# Substitutions in a minibinder for a BamD-like protein

The target is the outer membrane lipoprotein BamD-like domain-containing protein from Cupriavidus.

Target sequence: MLQNTVATLQKQQKDYYADLDARLKKFEPQHASVEDRQGTSQPGEKPEYDAALKHFQAGDFKSAGNAFSSFIKKYPQSPYLPLAQYWLGNSLYAQRDYKGSTWVLHKMIDANPRHPKVPDAMIAVANNQLESGQKAAGRETLEQVVAKYPGTEGARAADNRLKTLK

Starting minibinder sequence: MKIKKKFKKFFKKNKEDLDEEQRKLLKKVIKKYLDGDPDEAPPAFAKLLNGISPPIALGILIDFERIVKS

Co-folded model of the target and the binder:
């Protein structure tokens, strides 16, 4: 059972990456931009950001977290910084590091309240709070998404989650 | 609670964040696991997670793992 589980996970990673590559080619980043953040990126920033994101897309959340953490330290003025913080937060949540995830997501949200990923980042904060047994805080965070970002897909998702929390 | 009941609650909790294709894929993942053939579930699960925002997709994954490891 354990050996079969390991083989399944290895095959899962390989199959996921192959399928993801085929799908991403259809949506090749001809529209890939640093979402709503202006700035001058250094030549190495985009390749390193893309490499870190590949780990996340492959489900290797430990490698993704390490790579995004390194990115943030190396390029603290990058126009990719809010996105790197967002992905690091999601990577840490996937690793069940709820405190680390919440910390970095709050830094992203506080510094970039109008960034398009903020509604999703706040849902991630709520997820961390709920998994930590902080039901009241998680509910409040979801209520803030609905109140502050009406009309977004994130607000709709937050509203759906609130209905299931009772 | 029996695992089928846990998956029913799991699906009901998450379906509102999913479009019809994604709901179909989630049902397929659940069915493959219940039928005892987990090696055939991974492609459907990868396809499901590809089109969903990361916080929602990861929440679904963590809930699923909690059920299968309980």
């Amino acid at each position: 059972m354990l050996q079969n589980t390991v083989a399944t996970l290895q095959k899962q990673q390989k199959d996921y990456y192959a399928d993801l590559d085929a799908r991403l080619k259809k949506f090749e980043p001809q529209h890939a931009s640093v979402e709503d953040r202006q700035g001058t990126s250094q030549p190495g920033e985009k390749p390193e950001y893309d490499a870190a994101l590949k780990h996340f897309q492959a489900g290797d959340f430990k490698s993704a977290g390490n790579a995004f953490s390194s990115f943030i330290k190396k390029y603290p003025q990058s126009p990719y910084l809010p996105l790197a913080q967002y992905w690091l937060g999601n990577s840490l949540y996937a690793q069940r590091d709820y405190k680390g995830s919440t910390w970095v997501l709050h830094k992203m949200i506080d510094a970039n309240p109008r960034h398009p990923k903020v509604p999703d980042a706040m849902i991630a904060v709520a997820n961390n709070q709920l998994e930590s047994g902080q039901k009241a805080a998680g509910r409040e965070t979801l209520e803030q998404v609905v109140a502050k970002y009406p009309g977004t897909e994130g607000a709709r998702a937050a509203d759906n989650r609130l209905k299931t929390l009772k | 609670m029996k695992i089928k009941k846990k998956f029913k609650k799991f699906f009901k909790k998450n379906k509102e964040d999913l479009d019809e294709e994604q709901r179909k894929l989630l049902k397929k993942v659940i069915k493959k696991y219940l039928d005892g053939d987990p090696d055939e579930a991974p492609p459907a699960f990868a396809k499901l997670l590809n089109g969903i925002s990361p916080p929602i997709a990861l929440g679904i994954l963590i809930d699923f793992e909690r059920i299968v490891k309980s």

All structures and binding outcomes here are computed predictions, not assay results.

## Round 1: P38E/P42K

Binder prolines P38 and P42 sit in helix 3, and neither keeps a hold on the target. Is there a binding penalty for P38E/P42K?

Yes, a large one is predicted, so the starting design remains the parent. The variant cannot be placed reliably on the target. Lost proline contacts cannot explain this; perhaps these residues help shape the binder's fold.

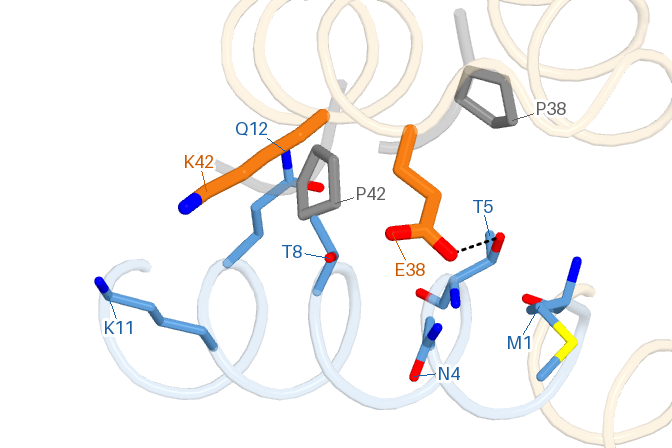
P38E/P42K with target N4, T8 and K11; old side chains are gray, new ones orange and target residues blue. Dashes in these pictures mark polar contacts in a single prediction; the text counts only contacts that most of the models share.

## Round 2: P54W/P55R

In binder helix 4, P54 rests against target F56, Y86 and W87. Its neighbor P55 meets target D120, I123 and A124, with a backbone hydrogen bond to N127. What word describes the predicted effect of P54W/P55R on binding?

Decline, and a steep one. No dependable binding arrangement emerges, and both substitutions are dropped. Either bulky side chain may overfill a space that suits proline.

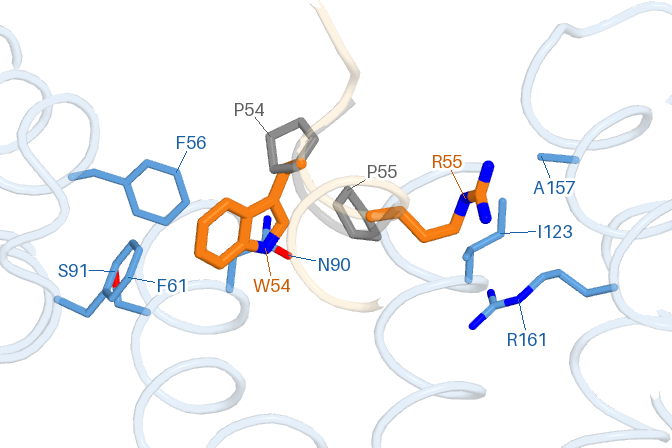
P54W/P55R laid onto the parent's pose, with target F56, N90 and I123.

## Round 3: P54V

Binder P54, beside target F56, Y86 and W87, now changes alone. Is it fair to say that P54V outperforms the parent?

No, it is predicted to bind less well, and the proline stays. Valine touches target L20 and W87 as the binder shifts, and binder E65 loses its salt bridge to target R96. A branched side chain may fit poorly among these aromatic rings.

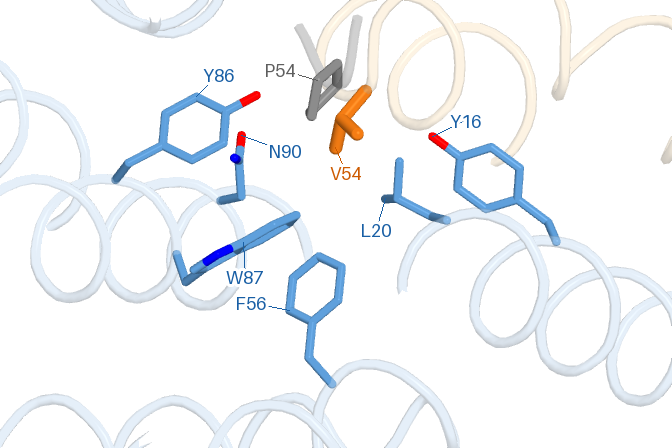
P54V with target L20, F56, Y86 and W87.

## Round 4: D39E/N50L

Binder D39 and N50, both in helix 3, have no lasting target contacts. Does D39E/N50L gain or lose affinity?

It loses predicted affinity, so the parent stands. Binder E39 finds no steady partner, while L50 meets target Y17 in a shifted pose. Leucine may encourage a less favorable placement, though the two substitutions cannot be separated.

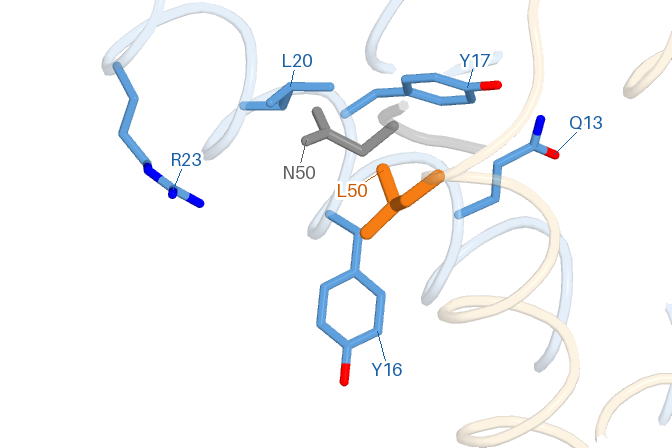
N50L with target Y16, Y17 and L20.

## Round 5: E16N/P55E

Binder E16, in helix 1, lies against target N160 and makes a backbone hydrogen bond to it. Binder P55 contacts target D120, I123, A124 and N127. Does E16N/P55E carry a binding penalty?

Yes, a heavy one in the prediction. The variant has no convincing placement and is discarded. Putting glutamate near acidic target D120 and nonpolar I123 is a plausible cause, although E16N could contribute.

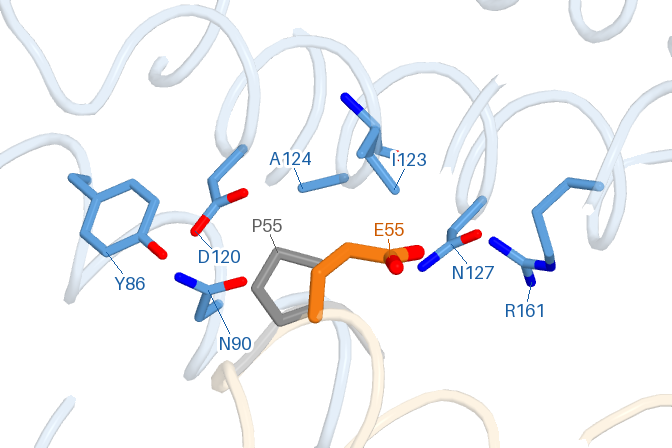
P55E laid onto the parent's pose, with target D120, I123, A124 and N127.

## Round 6: I62R

Binder I62, in helix 4, leans on target Y93. What does I62R do to predicted binding?

Improvement, and this variant becomes the parent. As the pose shifts, arginine lies against target Y93, R96 and E131 and hydrogen-bonds to Y98 and the backbone of Y93 and A94. Its long reach and multiple hydrogen-bond donors apparently outweigh the nearby positive charge of target R96.

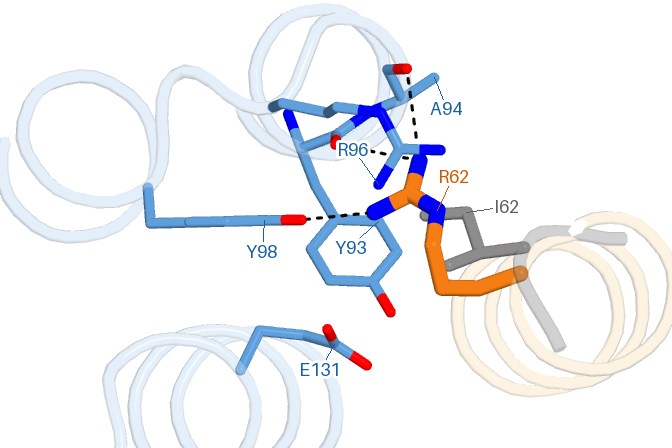
I62R with target Y93, A94, R96, Y98 and E131.

## Round 7: S53E

Binder S53, in the loop before helix 4, only grazes target D120. Can we say that S53E outperforms the parent?

No, its computed binding is far worse, and serine is retained. Glutamate gains a hydrogen bond to target Y86 and a salt bridge with K117, but also presses against D120. Repulsion between the two acids may cost more than the new bonds return.

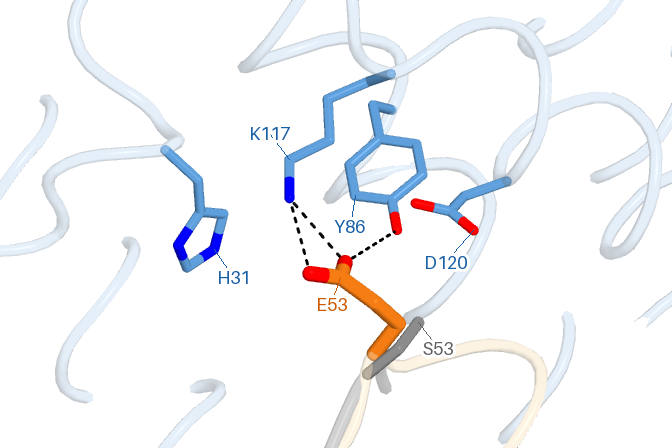
S53E with target Y86, K117 and D120, the parent laid onto the new pose.

## Round 8: P54A/G59W

In helix 4, binder P54 now touches target F56 and W87, while binder G59 just brushes target Y93. Does P54A/G59W gain or lose affinity?

It gains predicted affinity, and both substitutions carry forward. In a shifted pose, alanine meets target F56 and N90, and tryptophan spreads across target N127, L130, E131 and R161. Alanine may fit where valine does not, and tryptophan adds contact surface, but neither can take sole credit.

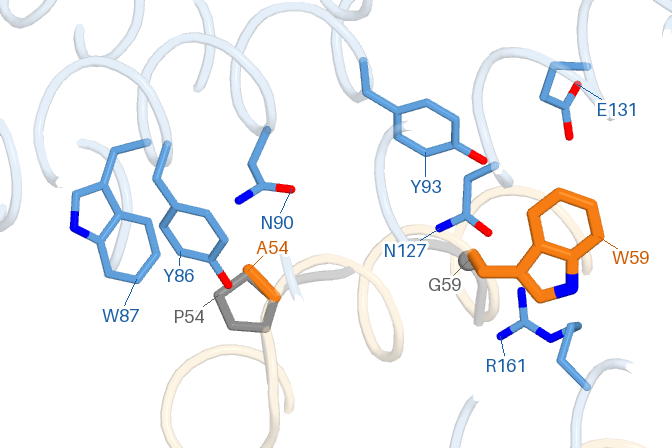
P54A/G59W with target N90, N127, E131 and R161.

## Round 9: K13R/L61R

Binder K13, in helix 1, rests on target T164, and binder L61, in helix 4, skims target F61. Is there any binding penalty from K13R/L61R?

None; the prediction is a bonus, and the pair joins the parent. Binder R13 still meets target T164, while R61 makes only glancing contact with target F61 and A94. These nearly unchanged contacts do not explain the gain.

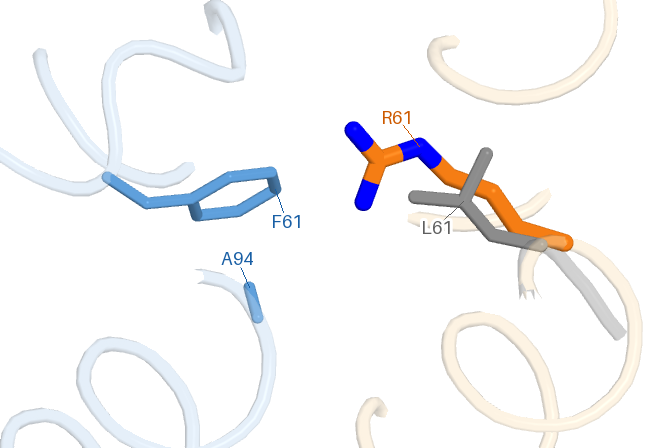
L61R with target F61 and A94.

## Round 10: L49Y

Binder L49, in helix 3, nestles against target F56 and F61. Which word sums up the predicted binding effect of L49Y?

Decline, so leucine stays. Tyrosine keeps target F61 but loses F56, and binder N50 loses its hydrogen bond to the backbone of target Q57. Although binder A54 picks up target W87, the larger, more polar ring seems a poorer fit for this hydrophobic patch.

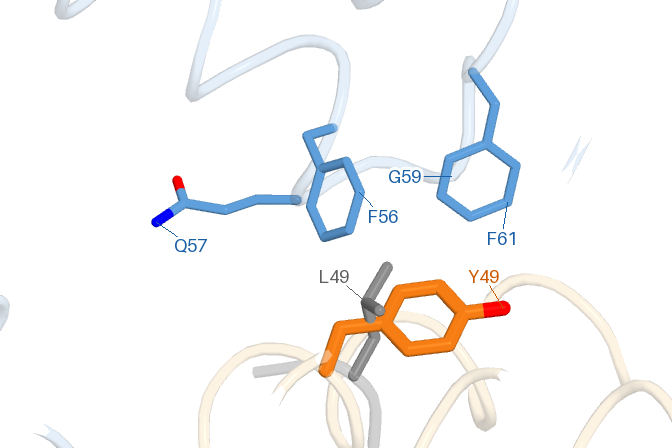
L49Y with target F56, Q57 and F61.

## Round 11: N50S/L58V

Binder N50 touches target Q57 and hydrogen-bonds to its backbone. Binder L58, in helix 4, sits among target F61, N90, Y93 and A94. Is it accurate to say that N50S/L58V outperforms the parent?

No, it is predicted to fall far short and is set aside. Serine loses target Q57, and valine trades target N90 for F56. Binder A54 and P55 gain aromatic contacts, but L49 loses target F56. Both new side chains are shorter, so lost reach is a likely cause.

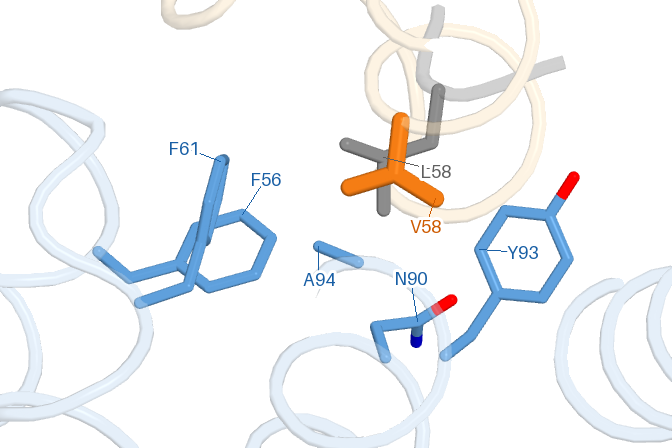
L58V with target F56, F61, N90, Y93 and A94.

## Round 12: R13D/A46K

Binder R13 touches target T164, while binder A46, in helix 3, has no consistent partner. Does R13D/A46K gain or lose affinity?

It gains modelled affinity and becomes the parent. Aspartate keeps the contact with target T164 despite the reversed charge, and lysine reaches target A58. That added contact may help, but neither substitution is tested alone.

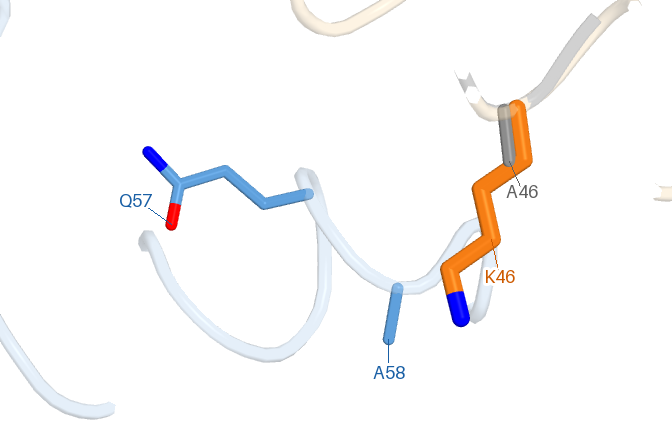
A46K with target Q57 and A58.

## Round 13: E16K/R62K

Binder E16 now scarcely reaches target N160, while binder R62 hydrogen-bonds to target Y93, A94 and Y98. Does E16K/R62K bring a binding penalty?

Yes, a penalty is predicted, and the parent is kept. Binder K62 touches target Y93 and E131 and stays near R96, but lacks arginine's hydrogen bonds. Binder K16 meets target N160, close to positively charged K163. Both lost bonds and added repulsion could contribute.

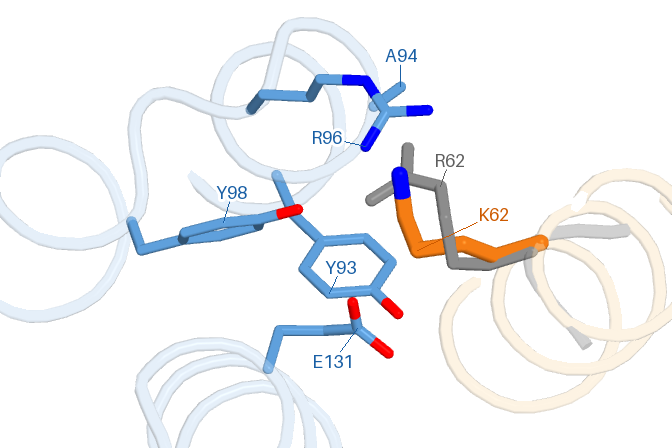
R62K with target Y93, A94, R96, Y98 and E131.

## Round 14: L58Y/W59D

Binder L58 contacts target F61, N90, Y93 and A94, and binder W59 covers target N127, L130, E131 and R161. What verdict captures the predicted result of L58Y/W59D?

Decline, by a wide margin. The variant yields no trustworthy complex and goes no further. Tyrosine may crowd the leucine's site, and aspartate may be repelled by target E131.

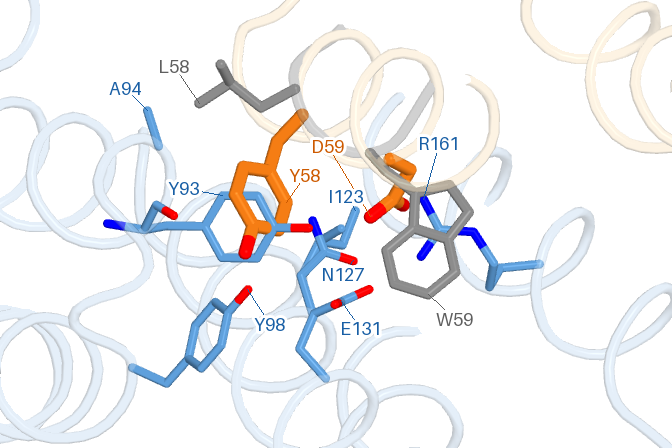
L58Y/W59D laid onto the parent's pose, with target Y93, A94, N127 and E131.

## Round 15: L49T

Binder L49 spans target F56 and F61. Is it true that L49T outperforms the parent?

No, it is expected to bind much more weakly, and leucine remains. Threonine hardly reaches target F56, and the binder shifts. Together with L49Y, this suggests that the patch needs a nonpolar side chain of about leucine's size.

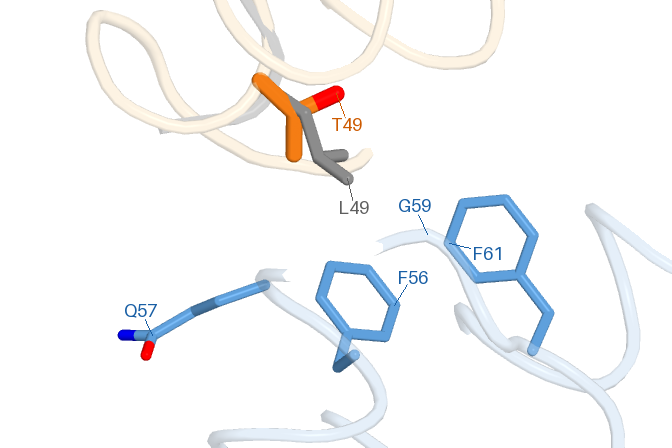
L49T with target F56, Q57 and F61.

## Round 16: L58S/R66K

Binder L58 fills the space by target F61, N90, Y93 and A94. Farther along helix 4, R66 forms a salt bridge with target E131. Does L58S/R66K gain or lose affinity?

It loses a great deal of predicted affinity, leaving the parent in place. Lysine preserves the salt bridge, but serine touches only target Y93. The binder moves, gaining contacts through D17 and R61, while L49 loses target F56 and F61 and W59 loses target E131. Lost hydrophobic bulk at binder position 58 is the likelier cause.

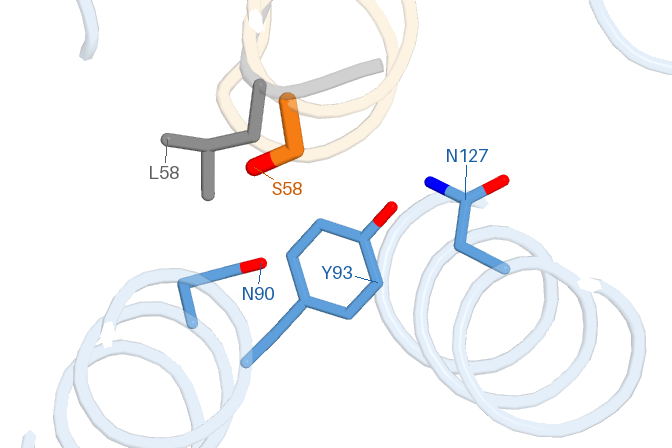
L58S with target N90, Y93 and N127, the parent laid onto the new pose.

## Round 17: K46V/W59A

Binder K46 touches target A58, and binder W59 lies across target N127, L130, E131 and R161. Any binding penalty from K46V/W59A?

None is predicted, and no bonus either, so the parent stays. Valine keeps target A58, alanine only brushes target Y93, N127 and R161, and binder D63 comes near the like charge of target E131. Tryptophan's broad contact may be worth less than it appears, unless valine compensates for its loss.

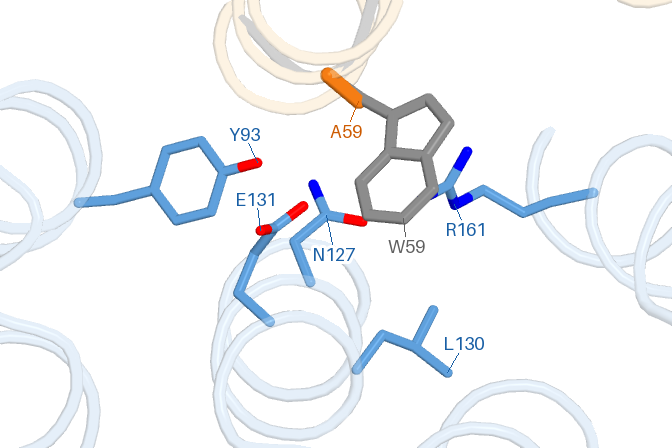
W59A with target Y93, N127, L130, E131 and R161.

## The final design

The best design comes from round 12 and carries K13D/A46K/P54A/G59W/L61R/I62R relative to the start. It is predicted to bind far better than the starting design, with a confidently modelled interface.

Final sequence: MKIKKKFKKFFKDNKEDLDEEQRKLLKKVIKKYLDGDPDEAPPAFKKLLNGISAPIALWIRRDFERIVKS

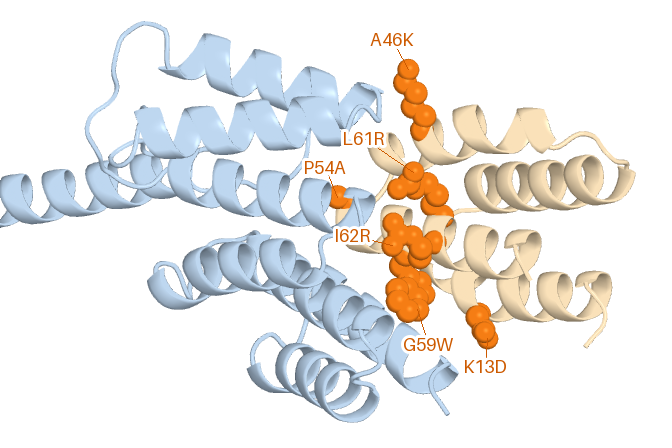
The whole final complex, with the target pale blue, the binder pale orange and side chains that differ from the start as orange spheres.

## What this target wants from a binder

The predictions favor an interface carried by binder helix 4, with support from helix 3. At its hydrophobic center, they favor leucines at binder positions 49 and 58, covering target F56, F61, Y93 and A94. Every variant with a larger or smaller residue at either position fares worse, though only 49 is changed alone. Nearby, the best design has compact alanine at 54 and proline at 55, and its N50 bonds to the backbone of target Q57.

The clearest single gain is arginine at binder position 62, which hydrogen-bonds to target Y98 and the neighboring backbone. Binder E65 and R66 add salt bridges to target R96 and E131, respectively. The needs of binder positions 13, 46, 59 and 61 are less certain, since they change only in pairs.

The predictions argue against valine at binder position 54 and glutamate at 53, beside target D120. With less certainty, they also disfavor long, charged residues at 55, lysine at 62 and replacing the helix 3 prolines.